Recognition of a HypC-family chaperone by an antibody Fv

The target was a bacterial hydrogenase formation chaperone of the HypC/HybG/HupF family. Its site comprised the N-terminus, several strands with their adjoining loops, and a helical stretch toward the C-terminus.

Target sequence: MCLSVPSKVVEIHAGDAATVETMGVQRQVSLALMPEAVELGDYVLIHVGFAMNKIDEADALESLALYQEMIALMDAPHESN

Starting Fv: VH: EVQLVQSGAEVKKPGSSVKVSCKASGYTKNNHEFHWVRQAPGQSLEWIGYIYPGNRYTDYNQKFKNRATLTVDNPTNTAYMELSSLRSEDTAFYYCVNDIHLVDYWGQGTLVTVSS VL: DIQLTQSPSTLSASVGDRVTITCRASESVYDFFFDNLTWFQQKPGKAPKLLMYAGSVLHSGVPSRFSGSGSGTEFTLTISSLQPDDFATYYCQQELLGTVSFGQGTKVEVK

Predicted structure:
Amino acid sequence: MCLSVPSKVVEIHAGDAATVETMGVQRQVSLALMPEAVELGDYVLIHVGFAMNKIDEADALESLALYQEMIALMDAPHESN
Amino acid sequence: EVQLVQSGAEVKKPGSSVKVSCKASGYTKNNHEFHWVRQAPGQSLEWIGYIYPGNRYTDYNQKFKNRATLTVDNPTNTAYMELSSLRSEDTAFYYCVNDIHLVDYWGQGTLVTVSS
Amino acid sequence: DIQLTQSPSTLSASVGDRVTITCRASESVYDFFFDNLTWFQQKPGKAPKLLMYAGSVLHSGVPSRFSGSGSGTEFTLTISSLQPDDFATYYCQQELLGTVSFGQGTKVEVK
């Protein structure tokens, strides 16, 4: 099934929006579907431009380490965003 | 280790409903999405839909949108798939799949037989 | 919706053969850093097993005779020297834009 990449909340904006960071790349996402309040440094799962729910930091860091390992093994161009 | 255990086989009559459960263990708090997939005997895999336990957001394959309902019970870490208005072509193995990190964990499957 | 088409639908092979299975997507499955394409192996009466992800990265414990290649819309699964344990049905799967689809499957059977 799908690969859900954990993202760190680095800035919270008015209007239920946040900036999240994943492996050095920042994106804006909607917080409209979040079941609870979000704080700076929280890790969230992102789905189609929405934050879906929080995950704990240990879980997020484990997942990110696997993604970084996966990218190192792939024979594809590395794209910086 | 993450483990998904599904409810037992069901025999149903046409026009009835079935509810299959899927209990996940081996993870303290599981907020990763559950998918449901079915496979008629000898046929291809068919995606039914998914649910995010944290916010209960769901999305469905259009084929099942009017008949399938996905729910979760977070205290027990259990996902449910209900399929209504059953027909003989709904006879299949039904699998839950929990998508954690880079790994899909599959339940053992639940055979649902719909016969007149 | 992104449709996945596998070829061939059925393949007859002998132990030691090089086997190639193709999966073609109706749209690119590349997003962010990688291709959102997964390969599964399934034997009769069993749940599918994860074989590889991101088009080419082997899941833990998968023998090195399995390899994946391709990007965007065209993907290939190769078994370099078929073993008795490799007679199974193989599926490609994608998830992009909140929807999931499977290829129709490729059955690898004894010649």

All structures were computed, and every statement about binding is a prediction drawn from a modeled interface, not a measurement. Binder residues carry the prefix H: (heavy chain) or L: (light chain), while target residues have none. Numbering runs sequentially along each chain.

1. For L:T38H, L:V57K and L:Q93V, the takeaway was that predicted binding deteriorated relative to the starting Fv. L:H38 gained packing against C2 and L3, but L:V93 gave up the glutamine's hydrogen bond to the M1 backbone. L:K57 only grazed M70, where valine had rested against both M70 and M74. These losses may have outweighed the gain.

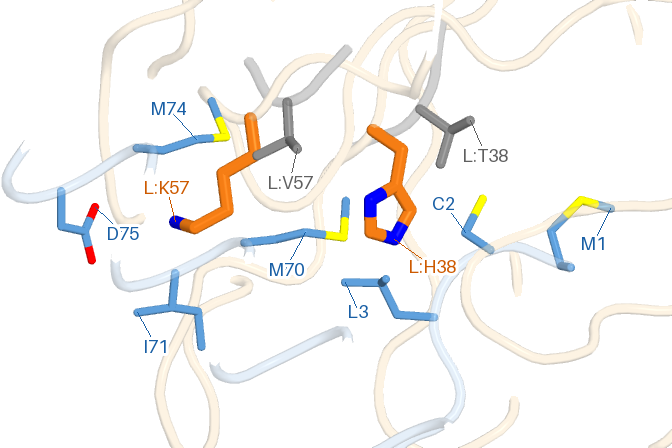
L:V57K and L:T38H are shown with M1, C2, L3, M70 and M74, with old side chains in gray, new ones in orange and target residues in blue. Throughout, dashed lines are the polar contacts of just the one model drawn; some don't hold up in repeat predictions, and the text doesn't count them.

2. As long as it included H:Y50N, H:Y52S and H:Y57R, the binder was expected to underperform the running best. These CDR-H2 tyrosines had together covered L33, H47 and M52. Without them the pose shifted, and H:R57 took over the hydrogen bonds that H:N55 had made to the L33 and M52 backbones. The rearranged polar contacts apparently did not make up for the missing aromatic surface.

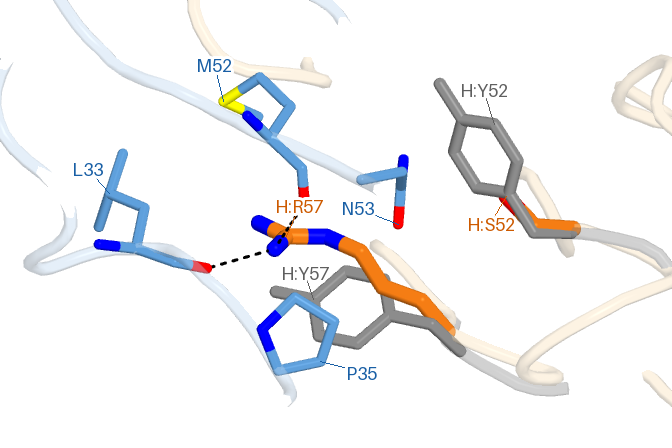
H:Y57R and H:Y52S are shown with L33, P35, M52 and N53, with the old binder laid onto the new pose.

3. The H:E33Q, L:F33N variant was predicted to bind about as tightly as the running best, and was not kept. In CDR-L1, L:N33 traded hydrophobic contact with M23, V25 and I71 for a hydrogen bond to the M23 backbone, while L:D31 formed a salt bridge with R27. Polar gains plausibly balanced the lost packing. H:Q33, like the glutamate, only brushed C2 and S4.

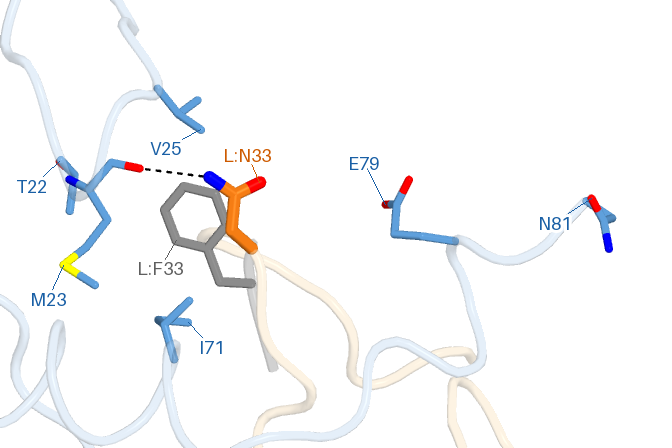
L:F33N is shown with T22, M23, V25 and I71.

4. Introducing H:N31D, L:V57I and L:G98I lowered the computed affinity. Beforehand, H:N31 had hydrogen-bonded to the K54 backbone, L:V57 had lain against M70 and M74, and L:G98 had skimmed H47 and V48. The variant could not be placed reliably on the target, so its contacts offered no explanation.

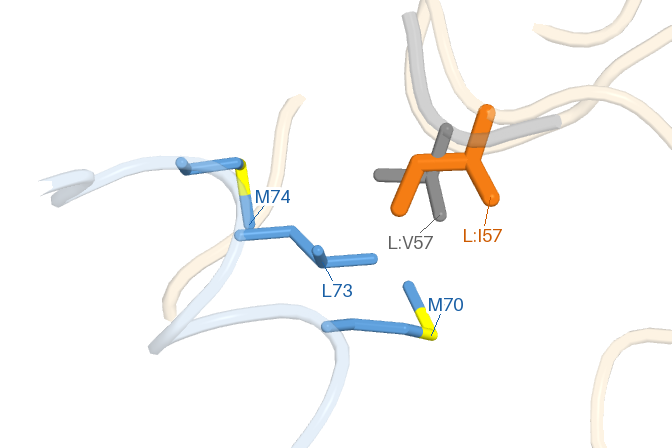
L:V57I is shown with M70, L73 and M74.

5. Next, H:N31Y, H:H101F and L:L97D were examined. Predicted binding was enhanced, and all three entered the running best. In CDR-H1, H:Y31 exchanged the asparagine's bond to the K54 backbone for packing against L45, I55 and D59 and hydrogen bonds to D56 and D59. A ring tipped with a hydroxyl seemed well suited to this partly nonpolar, partly acidic patch. In CDR-H3, H:F101 stayed against S63 but lost the histidine's bonds to D59 and S63, while L:D97 remained marginal to V48. No single mutation could be credited.

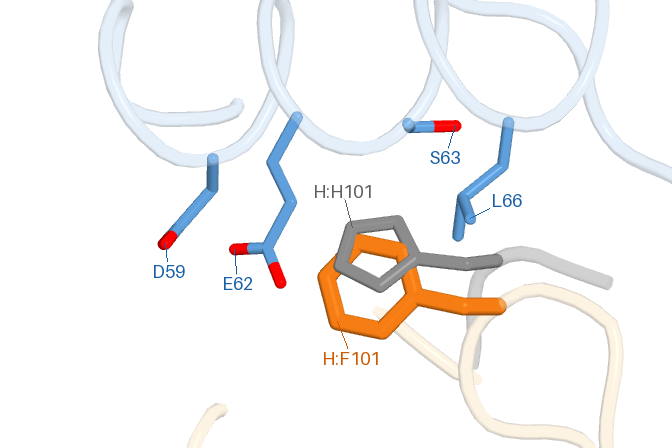
H:H101F is shown with D59, E62, S63 and L66.

6. When the binder took on L:F34G and L:D97W, its modeled engagement was impaired. L:F34 of CDR-L1 had nestled among L3, V5, Y67, M70 and M74, bridging the N-terminal segment and the helix, whereas glycine scarcely reached M74. L:W97 stayed as peripheral as the aspartate, so the vacated hydrophobic patch was the likelier cause.

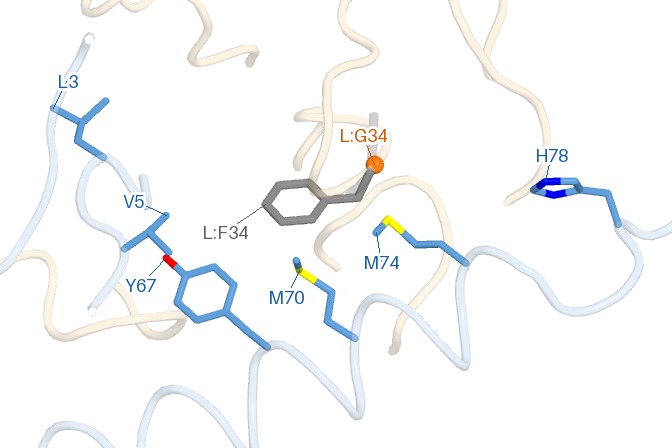
L:F34G is shown with L3, V5, Y67, M70 and M74.

7. The finding for H:Y52F and H:R56G was that predicted binding improved, and both were carried forward. H:F52 lay against H47 and M52 as tyrosine had, suggesting that the hydroxyl was dispensable. Neither H:R56 nor H:G56 made lasting contact with the target, and some heavy-chain packing around M1 disappeared. The contacts did not account for the gain.

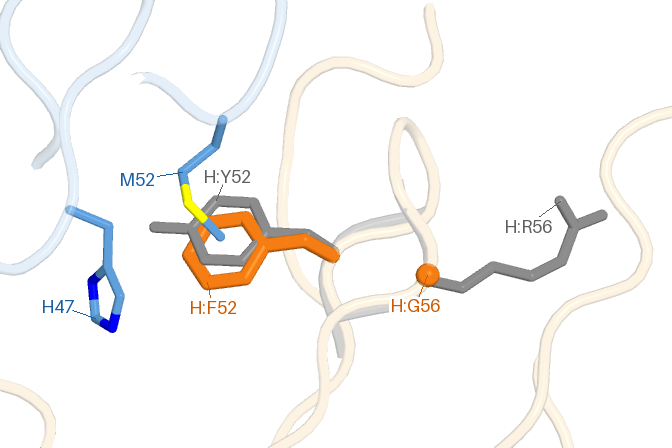
H:Y52F and H:R56G are shown with H47 and M52.

8. With H:G54P and H:F101L included, the binder was expected to fall far short of the running best. H:P54 pressed against N53, which glycine had only grazed, but the bond from H:N30 to N53 and the contact of H:F52 with H47 were lost. H:L101 hardly reached S63, where phenylalanine had packed. A stiffened CDR-H2, a looser fit against the helix, or both could have been responsible.

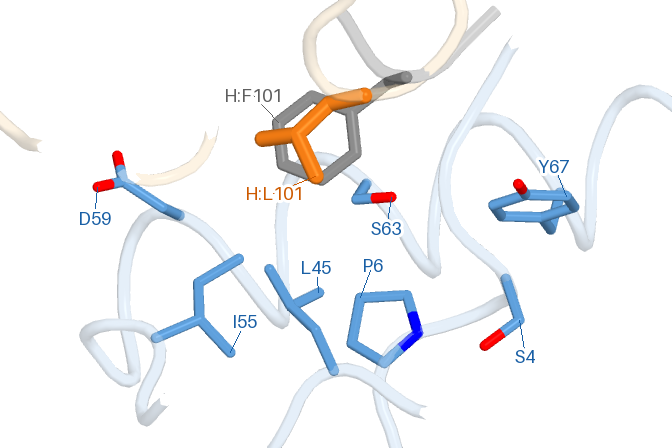
H:F101L is shown with P6, I55, D59, S63 and Y67.

9. The H:Y31N, H:Y57F variant was predicted to bind much less tightly than the running best. H:N31 recovered its bond to the K54 backbone but surrendered the tyrosine's contacts with L45, I55, D56 and D59, and neighboring H:N30 let go of N53. H:F57 preserved the packing against L33 and M52. This pointed to the loss of H:Y31, although a role for the H:Y57 hydroxyl was not excluded.

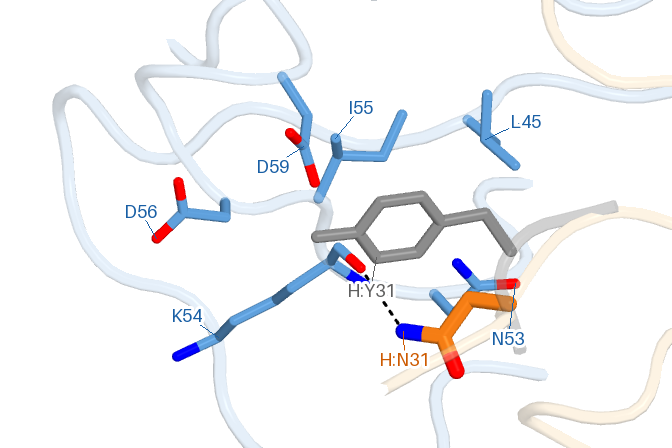
H:Y31N is shown with L45, N53, K54, I55, D56 and D59.

10. Introducing H:N30S, H:N55D and H:L102F sharply lowered the computed affinity. H:N55 had hydrogen-bonded to the L33 and M52 backbones, whereas H:D55 kept only the contact with P35, probably because a carboxylate cannot donate to backbone carbonyls as an amide can. H:S30 bonded to D59 instead of N53. H:F102 added M70 to the leucine's contacts with L66 and Y67, but its own effect could not be separated.

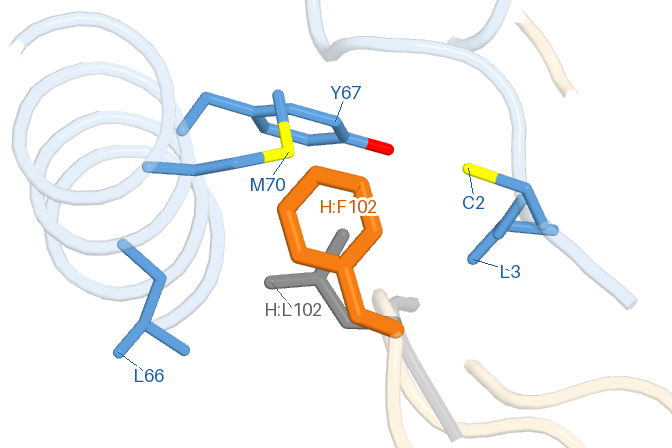
H:L102F is shown with L66, Y67 and M70.

11. Here H:G54S and L:Y53H were examined. Predicted binding was essentially unaffected, and neither was retained. H:S54 gained packing against N53 and a bond to the M52 backbone, but H:N55 lost its own bond to M52, suggesting an even exchange. In the light-chain framework, L:H53 only brushed L3 and M70, where tyrosine had leaned on M1 and M70.

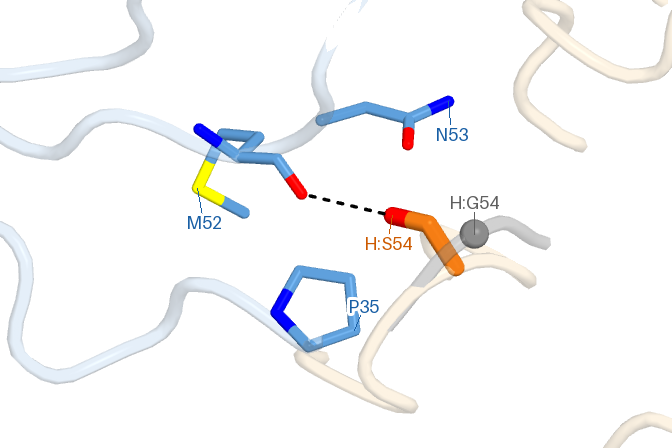
H:G54S is shown with P35, M52 and N53.

12. When the binder took on H:N55D and H:F101L, its modeled engagement was severely impaired. H:D55 again failed to bond to the L33 and M52 backbones, H:L101 lost the packing against S63, and H:N30 released N53. Each mutation had already appeared in a variant with a large predicted loss, which cast suspicion on both, though neither was tested alone.

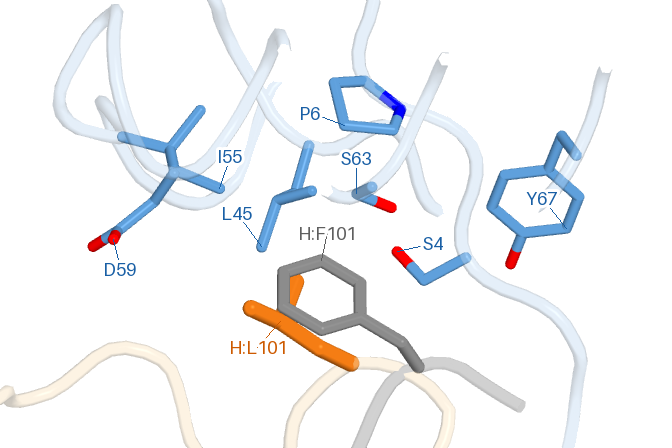
H:F101L is shown with S4, P6, I55, S63 and Y67.

13. For H:Y31R, H:F101Y and L:Y53E, the upshot was that predicted binding deteriorated. H:Y101 extended its packing beyond S63 to P6, I55 and Y67. However, H:R31 made only a main-chain bond to N53 in place of the tyrosine's contacts, and formed no salt bridge with D56 or D59. L:E53 lost the packing against M1 and M70. Positive charge seemed a poor substitute for the fit of H:Y31.

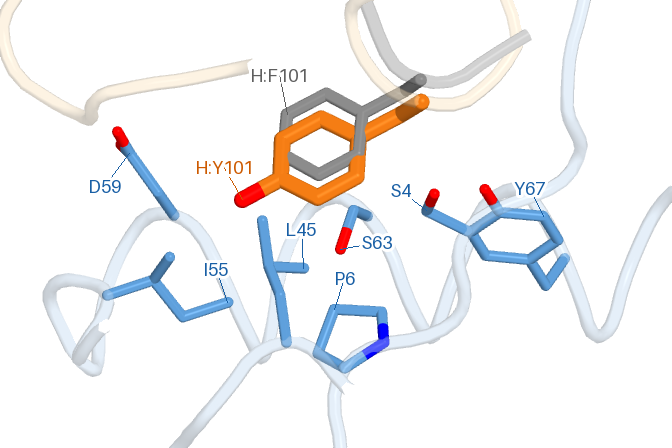
H:F101Y is shown with P6, I55, S63 and Y67.

14. As long as it carried H:H32Y and H:Y50V, the binder was expected to outbind the running best, which it replaced. Neither H:H32 nor H:Y32 touched the target consistently, and H:V50 abandoned the tyrosine's hydrogen bond and packing with H47. Meanwhile H:Y57 settled against H47, H:Y31 against N53 and H:H35 against M1. The benefit was presumably indirect, since the mutated residues' own contacts did not explain it.

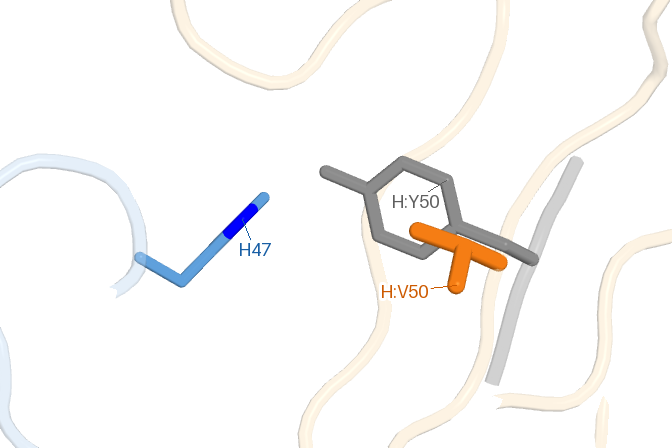
H:Y50V is shown with H47.

15. The H:K29Y, H:N30Q, H:D99K variant was predicted to bind less tightly than the running best. H:D99 of CDR-H3 had hydrogen-bonded to the M1 and C2 backbones, while lysine found no stable partner. A carboxylate can accept bonds from backbone nitrogens, so reversing the charge probably spoiled the match with the N-terminus. H:Y29 also forfeited a salt bridge with D56, and H:Q30 lost the bonds to N53.

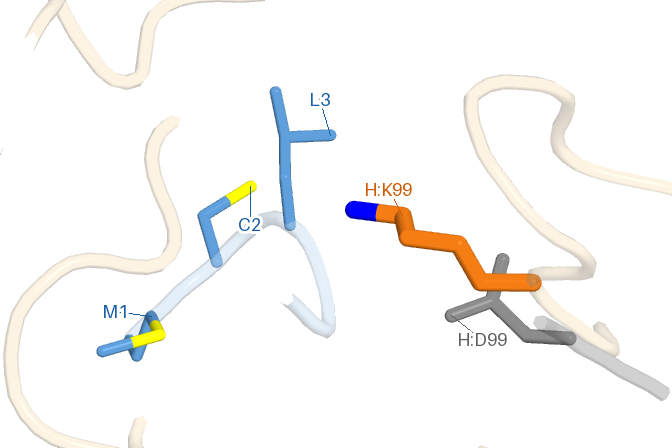
H:D99K is shown with M1, C2 and L3.

16. Introducing H:E33Q, L:F32Q and L:Y53T left the computed affinity about level, and the running best stood. H:Q33 turned a glancing contact with S4 into a hydrogen bond, and L:Q32 met V25, where phenylalanine had been disengaged. L:T53, like the tyrosine in this background, only skirted L3 and M70. The gains may have been offset by the loss of a main-chain bond from H:N30 to N53.

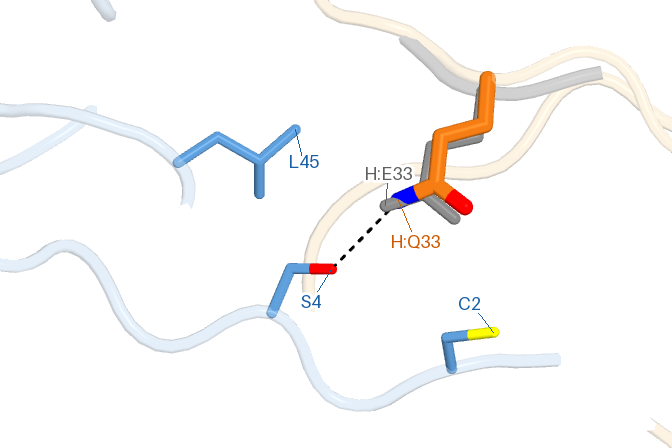
H:E33Q is shown with C2, S4 and L45.

17. When the binder took on H:Y31S, H:F101N and L:G98N, its modeled engagement was greatly impaired. Serine retained none of the contacts of H:Y31 with N53, I55, D56 and D59. H:N101 bonded to E62 and the S63 backbone but withdrew from P6, I55 and Y67, which phenylalanine had by then come to cover. New contacts from L:N98 to H47 and from H:Y32 to I55, D56 and D59 apparently could not replace the two rings.

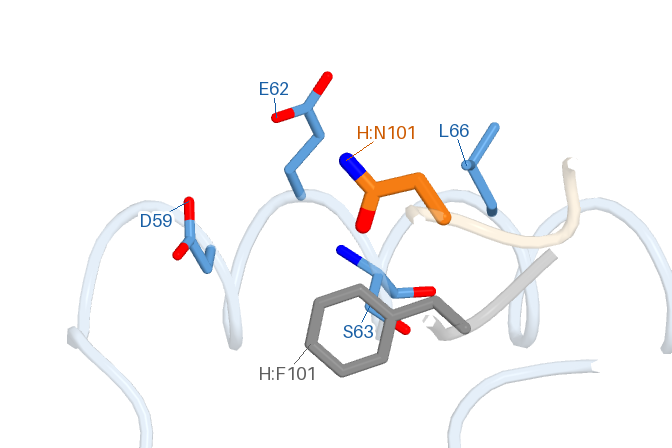
H:F101N is shown with D59, E62, S63 and L66, with the old binder laid onto the new pose.

The best design overall was variant 14, which carried H:N31Y, H:H32Y, H:Y50V, H:Y52F, H:R56G, H:H101F and L:L97D. It was predicted to bind far better than the starting Fv, and its interface was modeled with confidence.

Final Fv: VH: EVQLVQSGAEVKKPGSSVKVSCKASGYTKNYYEFHWVRQAPGQSLEWIGVIFPGNGYTDYNQKFKNRATLTVDNPTNTAYMELSSLRSEDTAFYYCVNDIFLVDYWGQGTLVTVSS VL: DIQLTQSPSTLSASVGDRVTITCRASESVYDFFFDNLTWFQQKPGKAPKLLMYAGSVLHSGVPSRFSGSGSGTEFTLTISSLQPDDFATYYCQQELDGTVSFGQGTKVEVK

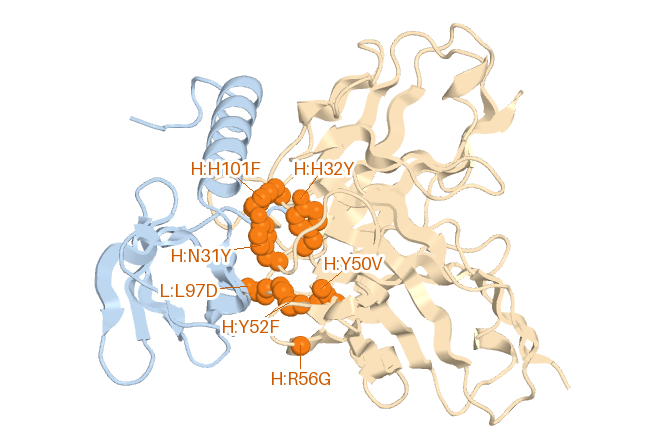
The whole final complex is shown with the target in pale blue, the binder in pale orange and the side chains that differ from the start as orange spheres.

Against this target, the predictions favored aromatic side chains along the helix and the surface beside it. These were tyrosine at H:31 to cover I55 and bond to D59, phenylalanine at H:101 among P6, I55, S63 and Y67, and phenylalanine at L:34 in the hydrophobic patch around L3, V5 and M70. They also favored rings at H:52 and H:57 over H47 and M52, whereas H:50 did not need one.

The preferred polar contacts largely involved the target's backbone: asparagine at H:55 for L33 and M52, aspartate at H:99 for M1 and C2, and glutamine at L:93 for M1. Asparagine at H:30 supplied bonds to N53. Positions H:33, L:32 and L:33 tolerated the polar replacements tried.

The predictions argued against asparagine, serine or arginine at H:31, leucine or asparagine at H:101, aspartate at H:55, proline at H:54, lysine at H:99 and glycine at L:34. Because every variant combined mutations, each of these preferences was inferred from contacts and recurring patterns.